A phenylalanine on one of the target's helices, flanked by acidic residues and lysines, marked the chosen site on staphylococcal accessory regulator Z from Fusobacterium. The binder was a 66-residue helical minibinder. All structures and binding effects described here came from computation, not experiment.

Target sequence: MEVIKIDLLGYNLCVTAKKFSQLLTEKFKEYDITPEQWVIVRILFESDIQLSQKELAIKSQKDQNTVTAIIDKLEKKGYVERVKSNEDKRIFNIILKEKIKKNIKTLYEIDENLTKEICKNLTQVEVDNLEKSLKSLSNEIDIKLKTLREI

Starting binder: MSEKEEELERIAIRLLIELYEEGITDAEEAVRELKQLLRQQPGFSDEEIESGARRFRRRFRRFGLP

A model of the two together, with the target as the first chain:
């Protein structure tokens, strides 16, 4: 008989995510960027369209006030600028500036290398299965959150 | 997004980084390199490659030049 073992899963998920974030924070200090700021920069870099702060909140899975605070800090550092949308002048699009663009490769490499190091004792099959499981959990969490917030 | 489309996008993002570091400024040259790279991979249809190339072209032009 097969039994699903889930007694500490939620706790371990949260603790592991916090540990990884702490590790990234230490590695990113030299480049004057936090992991939360890097997430926004990465989304802007990877997008094939211009993004507003509202769209960034959706894509980063952060609330709009949090995104506004991150954008303010990035703008103060000269990493981004707010530019009025040609399509709707009430909306600001967020544009990456050259000051941060030249570091994007390095930040990707730090993120990727750190991920490789923490996975060094896992097989490729274990990594692939973990990624699939995390996507499945994330989707179910999104469904639960949507239901709770619609009440 | 399908698992195959996600793989395509990862390849495209990595290529974008490399081309930016190399100083490549010609969007059509960059698109040709992407298509060549994708055609070397099993499992990408011509339609998937063309769709990914259109997104990559927009991304390259938007990110691209100093």

The binder's first helix lay across target Phe45, Lys105 and Tyr108, while its third helix reached Phe45 and the target loop from Ser47 to Gln50. Each step was made on, and compared with, the best design so far, called the incumbent. Edited residues always belong to the binder, and their contact partners to the target.

Step 1 combined R14H, R59K and R62G. Arg14 had formed a salt bridge with Glu112, Arg59 had hydrogen-bonded to the Glu46 backbone, and Arg62 to the backbones of Leu44 and Ser47. The variant ranked worse and could not be placed reliably. Removing three guanidinium groups at once may have cost too many polar contacts.

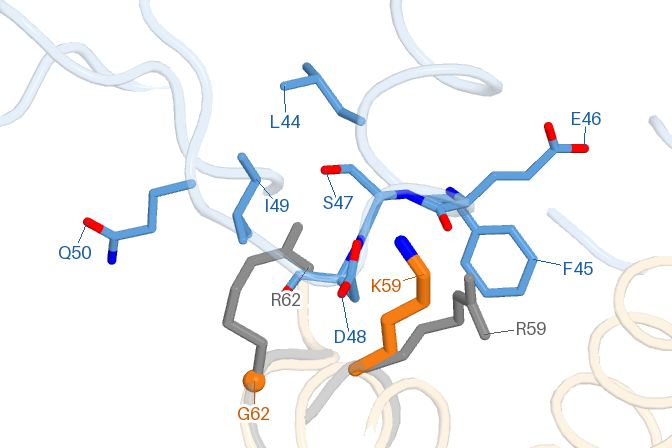
R59K and R62G overlaid on the earlier pose near target Leu44 to Gln50, with old side chains gray, new ones orange and target residues blue. In every panel, a dashed line is a polar contact in that particular model; the text follows the consensus of the predictions, so the two can differ.

Step 2 paired R62I with P66R. Besides its hydrogen bonds, Arg62 had rested on Ile49 and Gln50, while the terminal Pro66 grazed Glu98. Predicted binding was stronger, and this became the incumbent. Ile62 packed against Asp48, Ile49 and Gln50, and Arg66 formed a salt bridge with Glu98. Binder Leu65 gained contact with Ile95, though binder Phe63 lost Leu96. Nonpolar packing on the loop, the new charge pair or both could have been responsible.

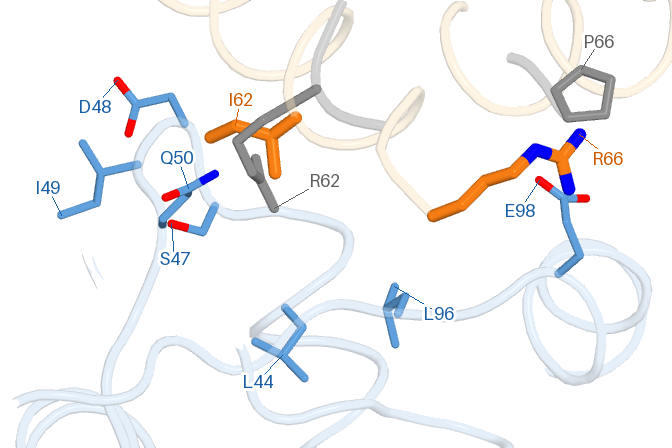
R62I and P66R with target Asp48, Ile49, Gln50 and Glu98.

Step 3 introduced E6D, L16M and Y20R in the first helix. Glu6 had paired with Lys135, Leu16 had touched Phe45, and Tyr20 had hydrogen-bonded to Glu98 while leaning on Lys101. Predicted affinity decreased sharply, and no credible pose emerged. An arginine beside Lys101 might have been repelled, although the other edits could also have contributed.

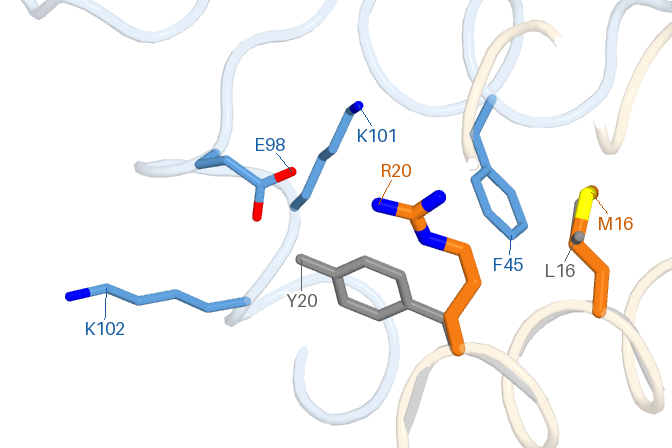
Y20R and L16M overlaid on the earlier pose near target Phe45, Glu98 and Lys101.

In step 4, R14L removed the arginine paired with Glu112, and I62V shortened the side chain lying on Asp48, Ile49 and Gln50. The design ranked worse. Leu14 found no stable partner, Val62 retained only Ile49, and binder Arg55 stopped packing on Asp48. These losses apparently outweighed a new salt bridge from binder Arg66 to Glu81.

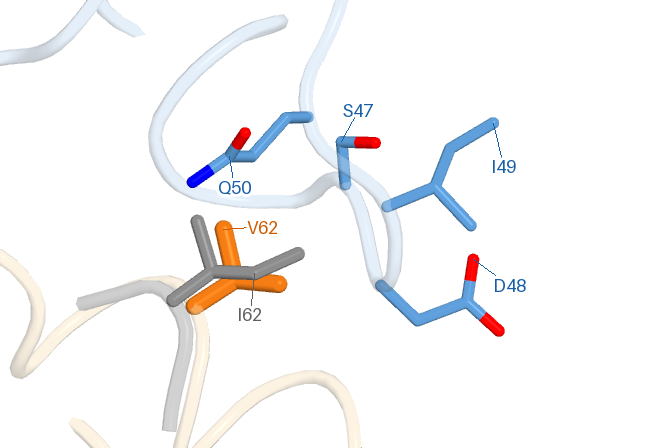
I62V beside target Ser47 to Gln50.

Step 5, R14Q with E18N, neutralized the residues that formed salt bridges with Glu112 and Lys105, respectively. Predicted binding was much weaker, with no dependable pose. Amides can hydrogen-bond but carry no charge, so losing both ion pairs together was a plausible cause.

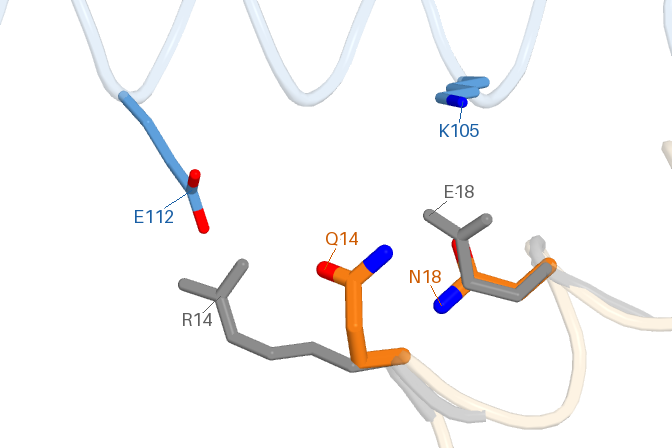
R14Q and E18N overlaid on the earlier pose near target Lys105 and Glu112.

Step 6 made L16N and R55K, at residues that had packed on Phe45 and Asp48, respectively. The variant ranked far worse, and its placement was uncertain. Lysine preserved the charge at position 55, whereas asparagine put a polar group against an aromatic ring, but neither edit was tested alone.

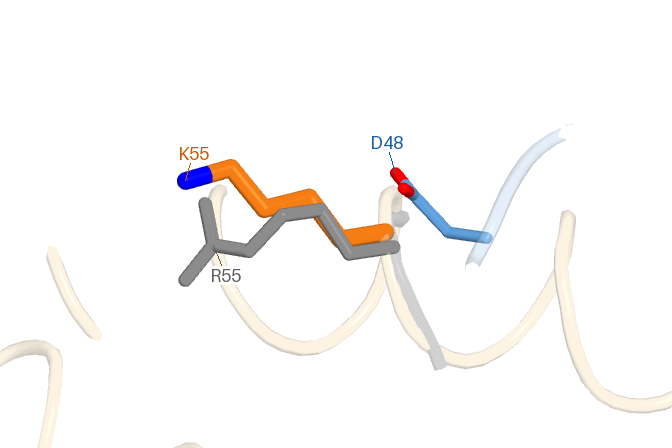
R55K overlaid on the earlier pose near target Asp48.

Step 7 brought together L16R, E18P and L65I. Leu16 had contacted Phe45, Glu18 had paired with Lys105, and Leu65, in the tail, had touched Ile95 and made a backbone hydrogen bond to Lys101. A large decrease in predicted affinity followed, without a trustworthy pose. Proline probably disturbed the first helix, and a charge beside Phe45 may have added to the cost.

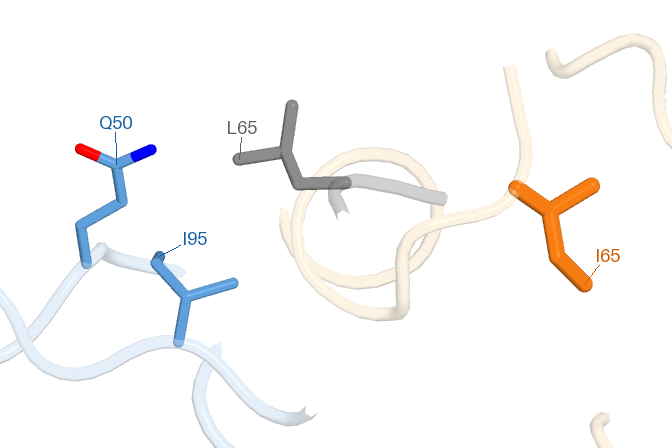
L65I overlaid on the earlier pose near target Gln50 and Ile95.

Step 8 tested E18Y and G64S, replacing the partner of Lys105 and a glycine that only brushed Lys101. The ranking was essentially unchanged, and the incumbent stayed. Tyr18 made no lasting contact, Ser64 remained peripheral, and binder Phe63 regained Leu96. The salt bridge at position 18 therefore seemed dispensable in this setting.

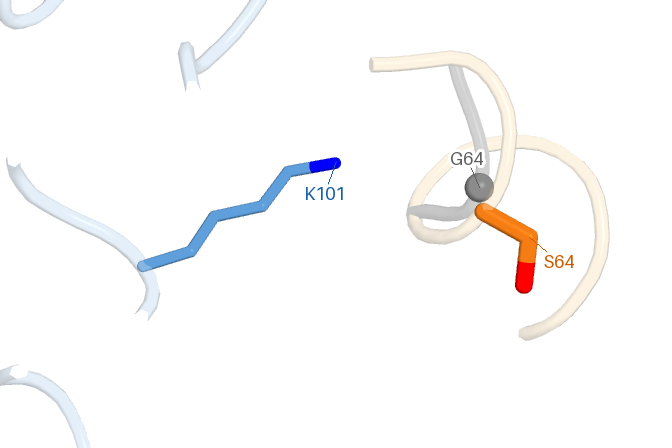
G64S beside target Lys101.

Step 9 applied I13R and I17L at the center of the first helix. Ile13 had packed on Phe45, Glu46 and Tyr108, and Ile17 on Phe45, Lys105 and Tyr108. Predicted affinity increased, and both edits were carried forward. Arg13 still lay on both aromatic rings and added a salt bridge to Glu112, while Leu17 exchanged Tyr108 for Ile104. Elsewhere, binder Glu21 paired with Lys105 and binder Tyr20 packed on Glu98. Arginine likely suited position 13 because its long stem could cover nonpolar surface while its tip reached an acid.

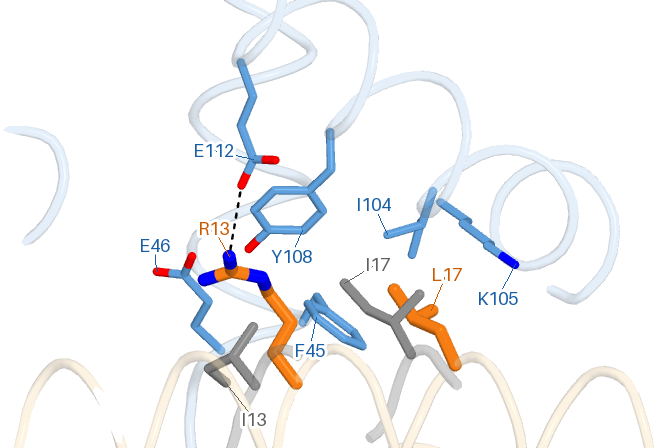
I13R and I17L with target Phe45, Ile104, Tyr108 and Glu112.

Step 10 joined R13H, at the arginine spanning Phe45, Tyr108 and Glu112, with L65F, at a leucine then touching Gln50 and Ile95. The result ranked far worse and had no well-defined pose. Shorter and mostly neutral, histidine probably could not sustain the salt bridge, and phenylalanine may have crowded the tail.

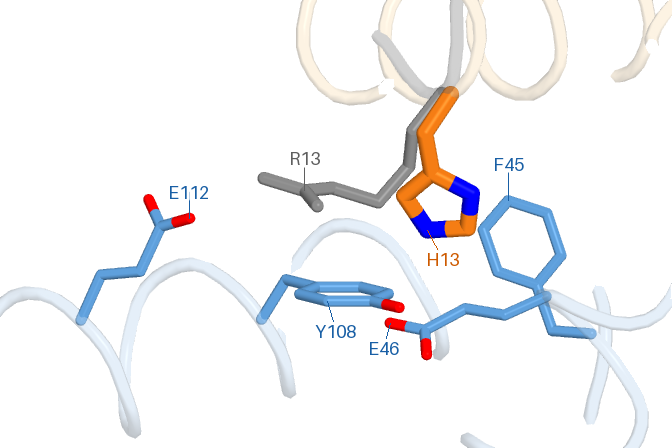
R13H overlaid on the earlier pose near target Phe45, Tyr108 and Glu112.

Step 11 comprised E21W and F63V. Glu21 had paired with Lys105, and Phe63 had sat among Phe45, Leu96, Lys101 and Ile104. Predicted binding became much weaker, and the pose was unreliable. Valine was presumably too small for that largely nonpolar pocket, while tryptophan gave up a charge pair.

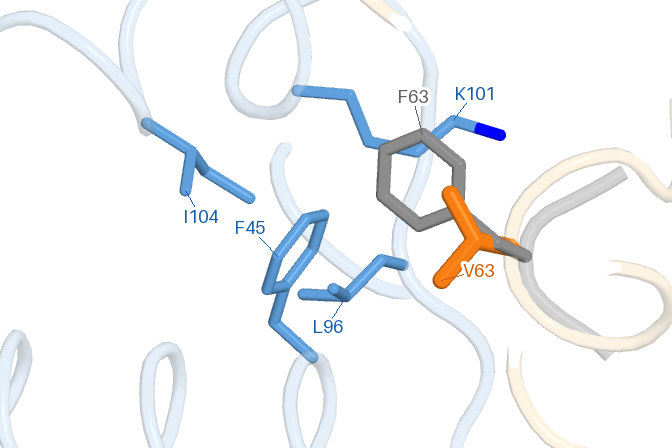
F63V with target Phe45, Leu96, Lys101 and Ile104.

Step 12 combined R14Y, E18D and R66P. By then Arg14 only skimmed Glu112, Glu18 had no consistent partner, and Arg66 lay near the like charges of Lys97 and Lys101. This design ranked better and replaced the incumbent. Tyr14 packed on Tyr108 and hydrogen-bonded to Glu112, Asp18 paired with Lys105, and binder Arg10 also reached Glu112. The restored Pro66 lightly touched Ile95 and Lys97. With Arg13 already serving Glu112, position 14 may have been free to trade charge for aromatic packing, and relief of repulsion at the tail could also have helped.

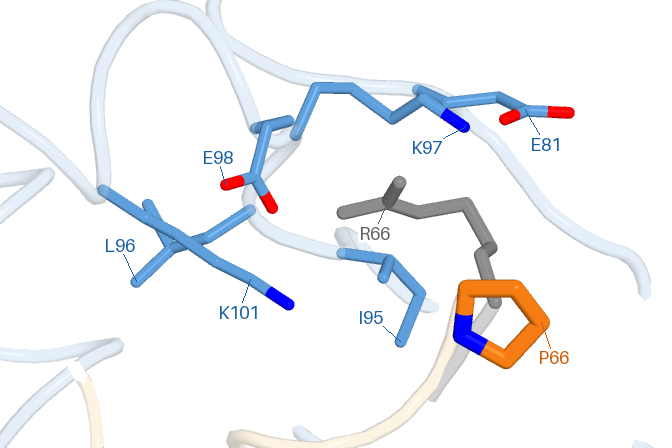
R66P near target Ile95, Lys97, Glu98 and Lys101.

Step 13 made R13I, L16N and F63T, all at residues touching Phe45. Arg13 had also paired with Glu46 and Glu112, and Phe63 had occupied the pocket by Leu96 and Ile104. Predicted affinity decreased greatly, leaving no convincing pose. Smaller polar groups at positions 16 and 63 probably covered Phe45 poorly, and isoleucine could form no salt bridges.

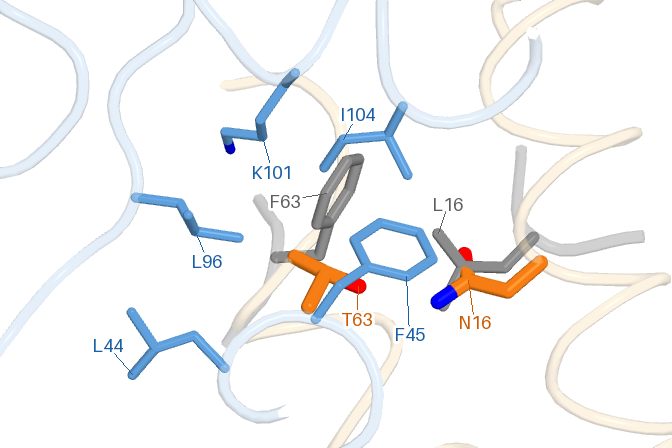
F63T and L16N with target Phe45, Leu96 and Ile104.

In step 14, L17T altered the leucine against Phe45, Ile104 and Lys105, and P66G the proline at the fringe of Ile95 and Lys97. The variant ranked much worse, with its position unresolved. Threonine, small and polar, likely left the central patch underfilled, though a looser tail could not be excluded.

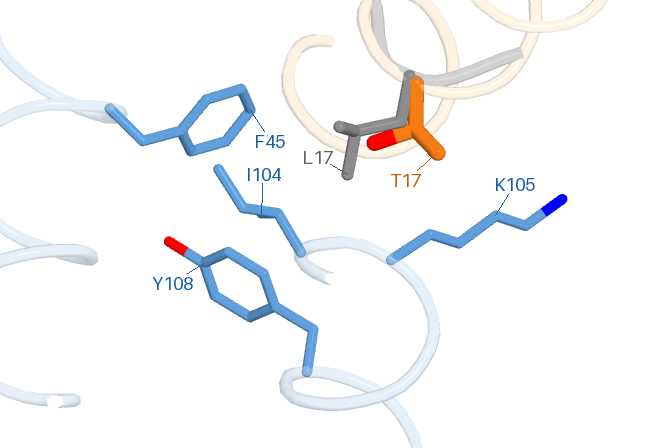
L17T overlaid on the earlier pose near target Phe45, Ile104 and Lys105.

Step 15 paired L16I with G64M. Leu16 had rested on Phe45, and Gly64 had scarcely met Lys101. Stronger predicted binding made this the incumbent. Both new residues kept the same contacts. Binder Arg55 gained a hydrogen bond to the Glu46 backbone, binder Arg59 moved its own from Glu46 to Phe45, and binder Glu9 came near the like-charged Glu46. The contacts did not clearly explain the gain, although replacing glycine may have steadied the third helix.

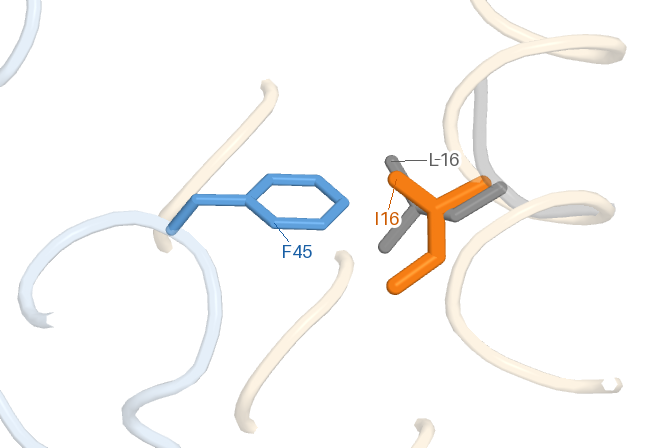
L16I beside target Phe45.

Step 16 introduced R13N and R55K. Arg13 had contacted Phe45, Tyr108 and Glu112, while Arg55 had bound Asp48 and the Glu46 backbone. Predicted binding was far weaker, and no pose could be trusted. Asparagine lacked both reach and charge, and lysine may have been unable to hold two partners at once.

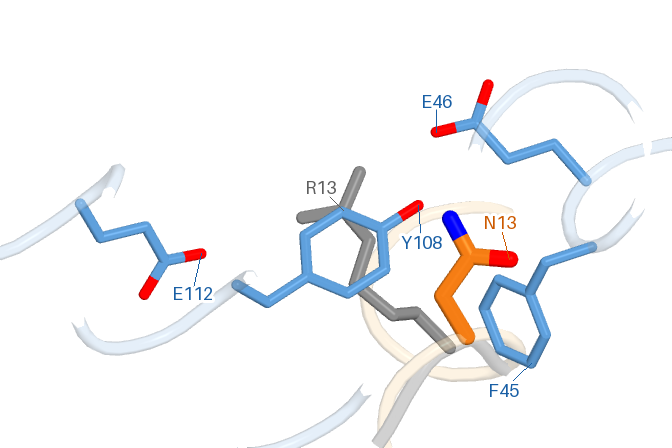
R13N overlaid on the earlier pose near target Phe45, Tyr108 and Glu112.

Step 17 tested L17M, I62L and M64L. Leu17 had packed on Phe45, Ile104, Lys105 and Tyr108, Ile62 on Asp48 to Gln50, and Met64 had just grazed Lys101. The design ranked far worse. Met17 lost Tyr108, but the edited positions otherwise kept their partners. So small a change did not account for the drop, which may have reflected side-chain shape.

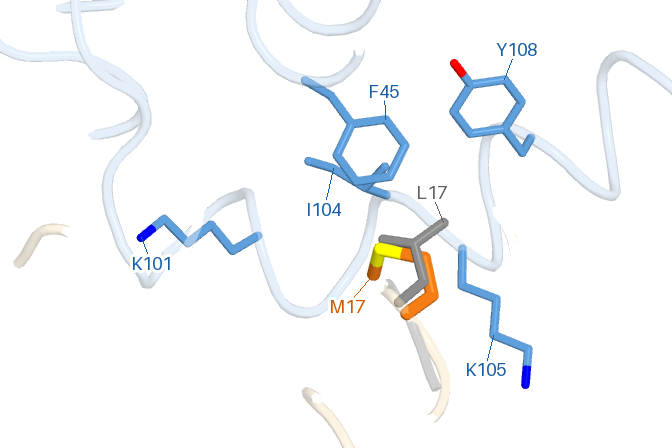
L17M with target Phe45, Ile104, Lys105 and Tyr108.

The step 15 design was the best overall. It ranked far better than the start, had a confidently predicted interface, and carried I13R, R14Y, L16I, I17L, E18D, R62I and G64M.

Final binder: MSEKEEELERIARYLILDLYEEGITDAEEAVRELKQLLRQQPGFSDEEIESGARRFRRRFRIFMLP

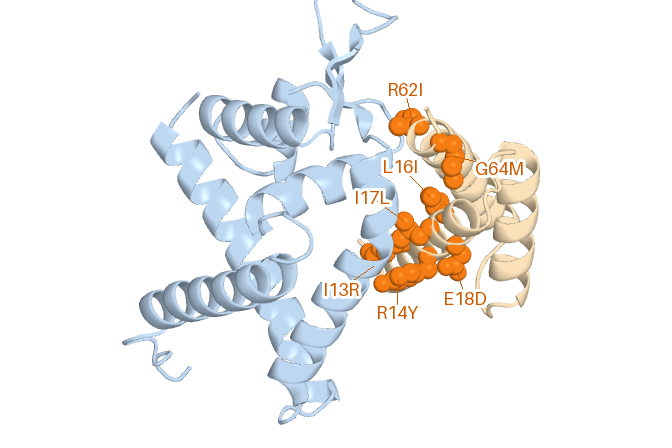
The final complex, with the target pale blue, the binder pale orange and side chains differing from the start as orange spheres.

The predictions favored a nonpolar center around target Phe45 and Ile104, supplied by binder Ile16, Leu17 and the large ring of Phe63, with Ile62 on the neighboring loop. Around it they favored complementary polar groups: binder Arg13 and Tyr14 at target Tyr108 and Glu112, binder Tyr20 at Glu98, acids at binder positions 18 and 21 facing Lys105, and binder Arg55, Arg58 and Arg59 along Phe45 to Asp48. Because edits always came in groups, these individual preferences remained inferences. The predictions disfavored variants with polar or undersized residues at positions 16, 17 and 63, shorter replacements for Arg13, lysine at position 55 or proline within the first helix, and even conservative hydrophobic exchanges could be costly.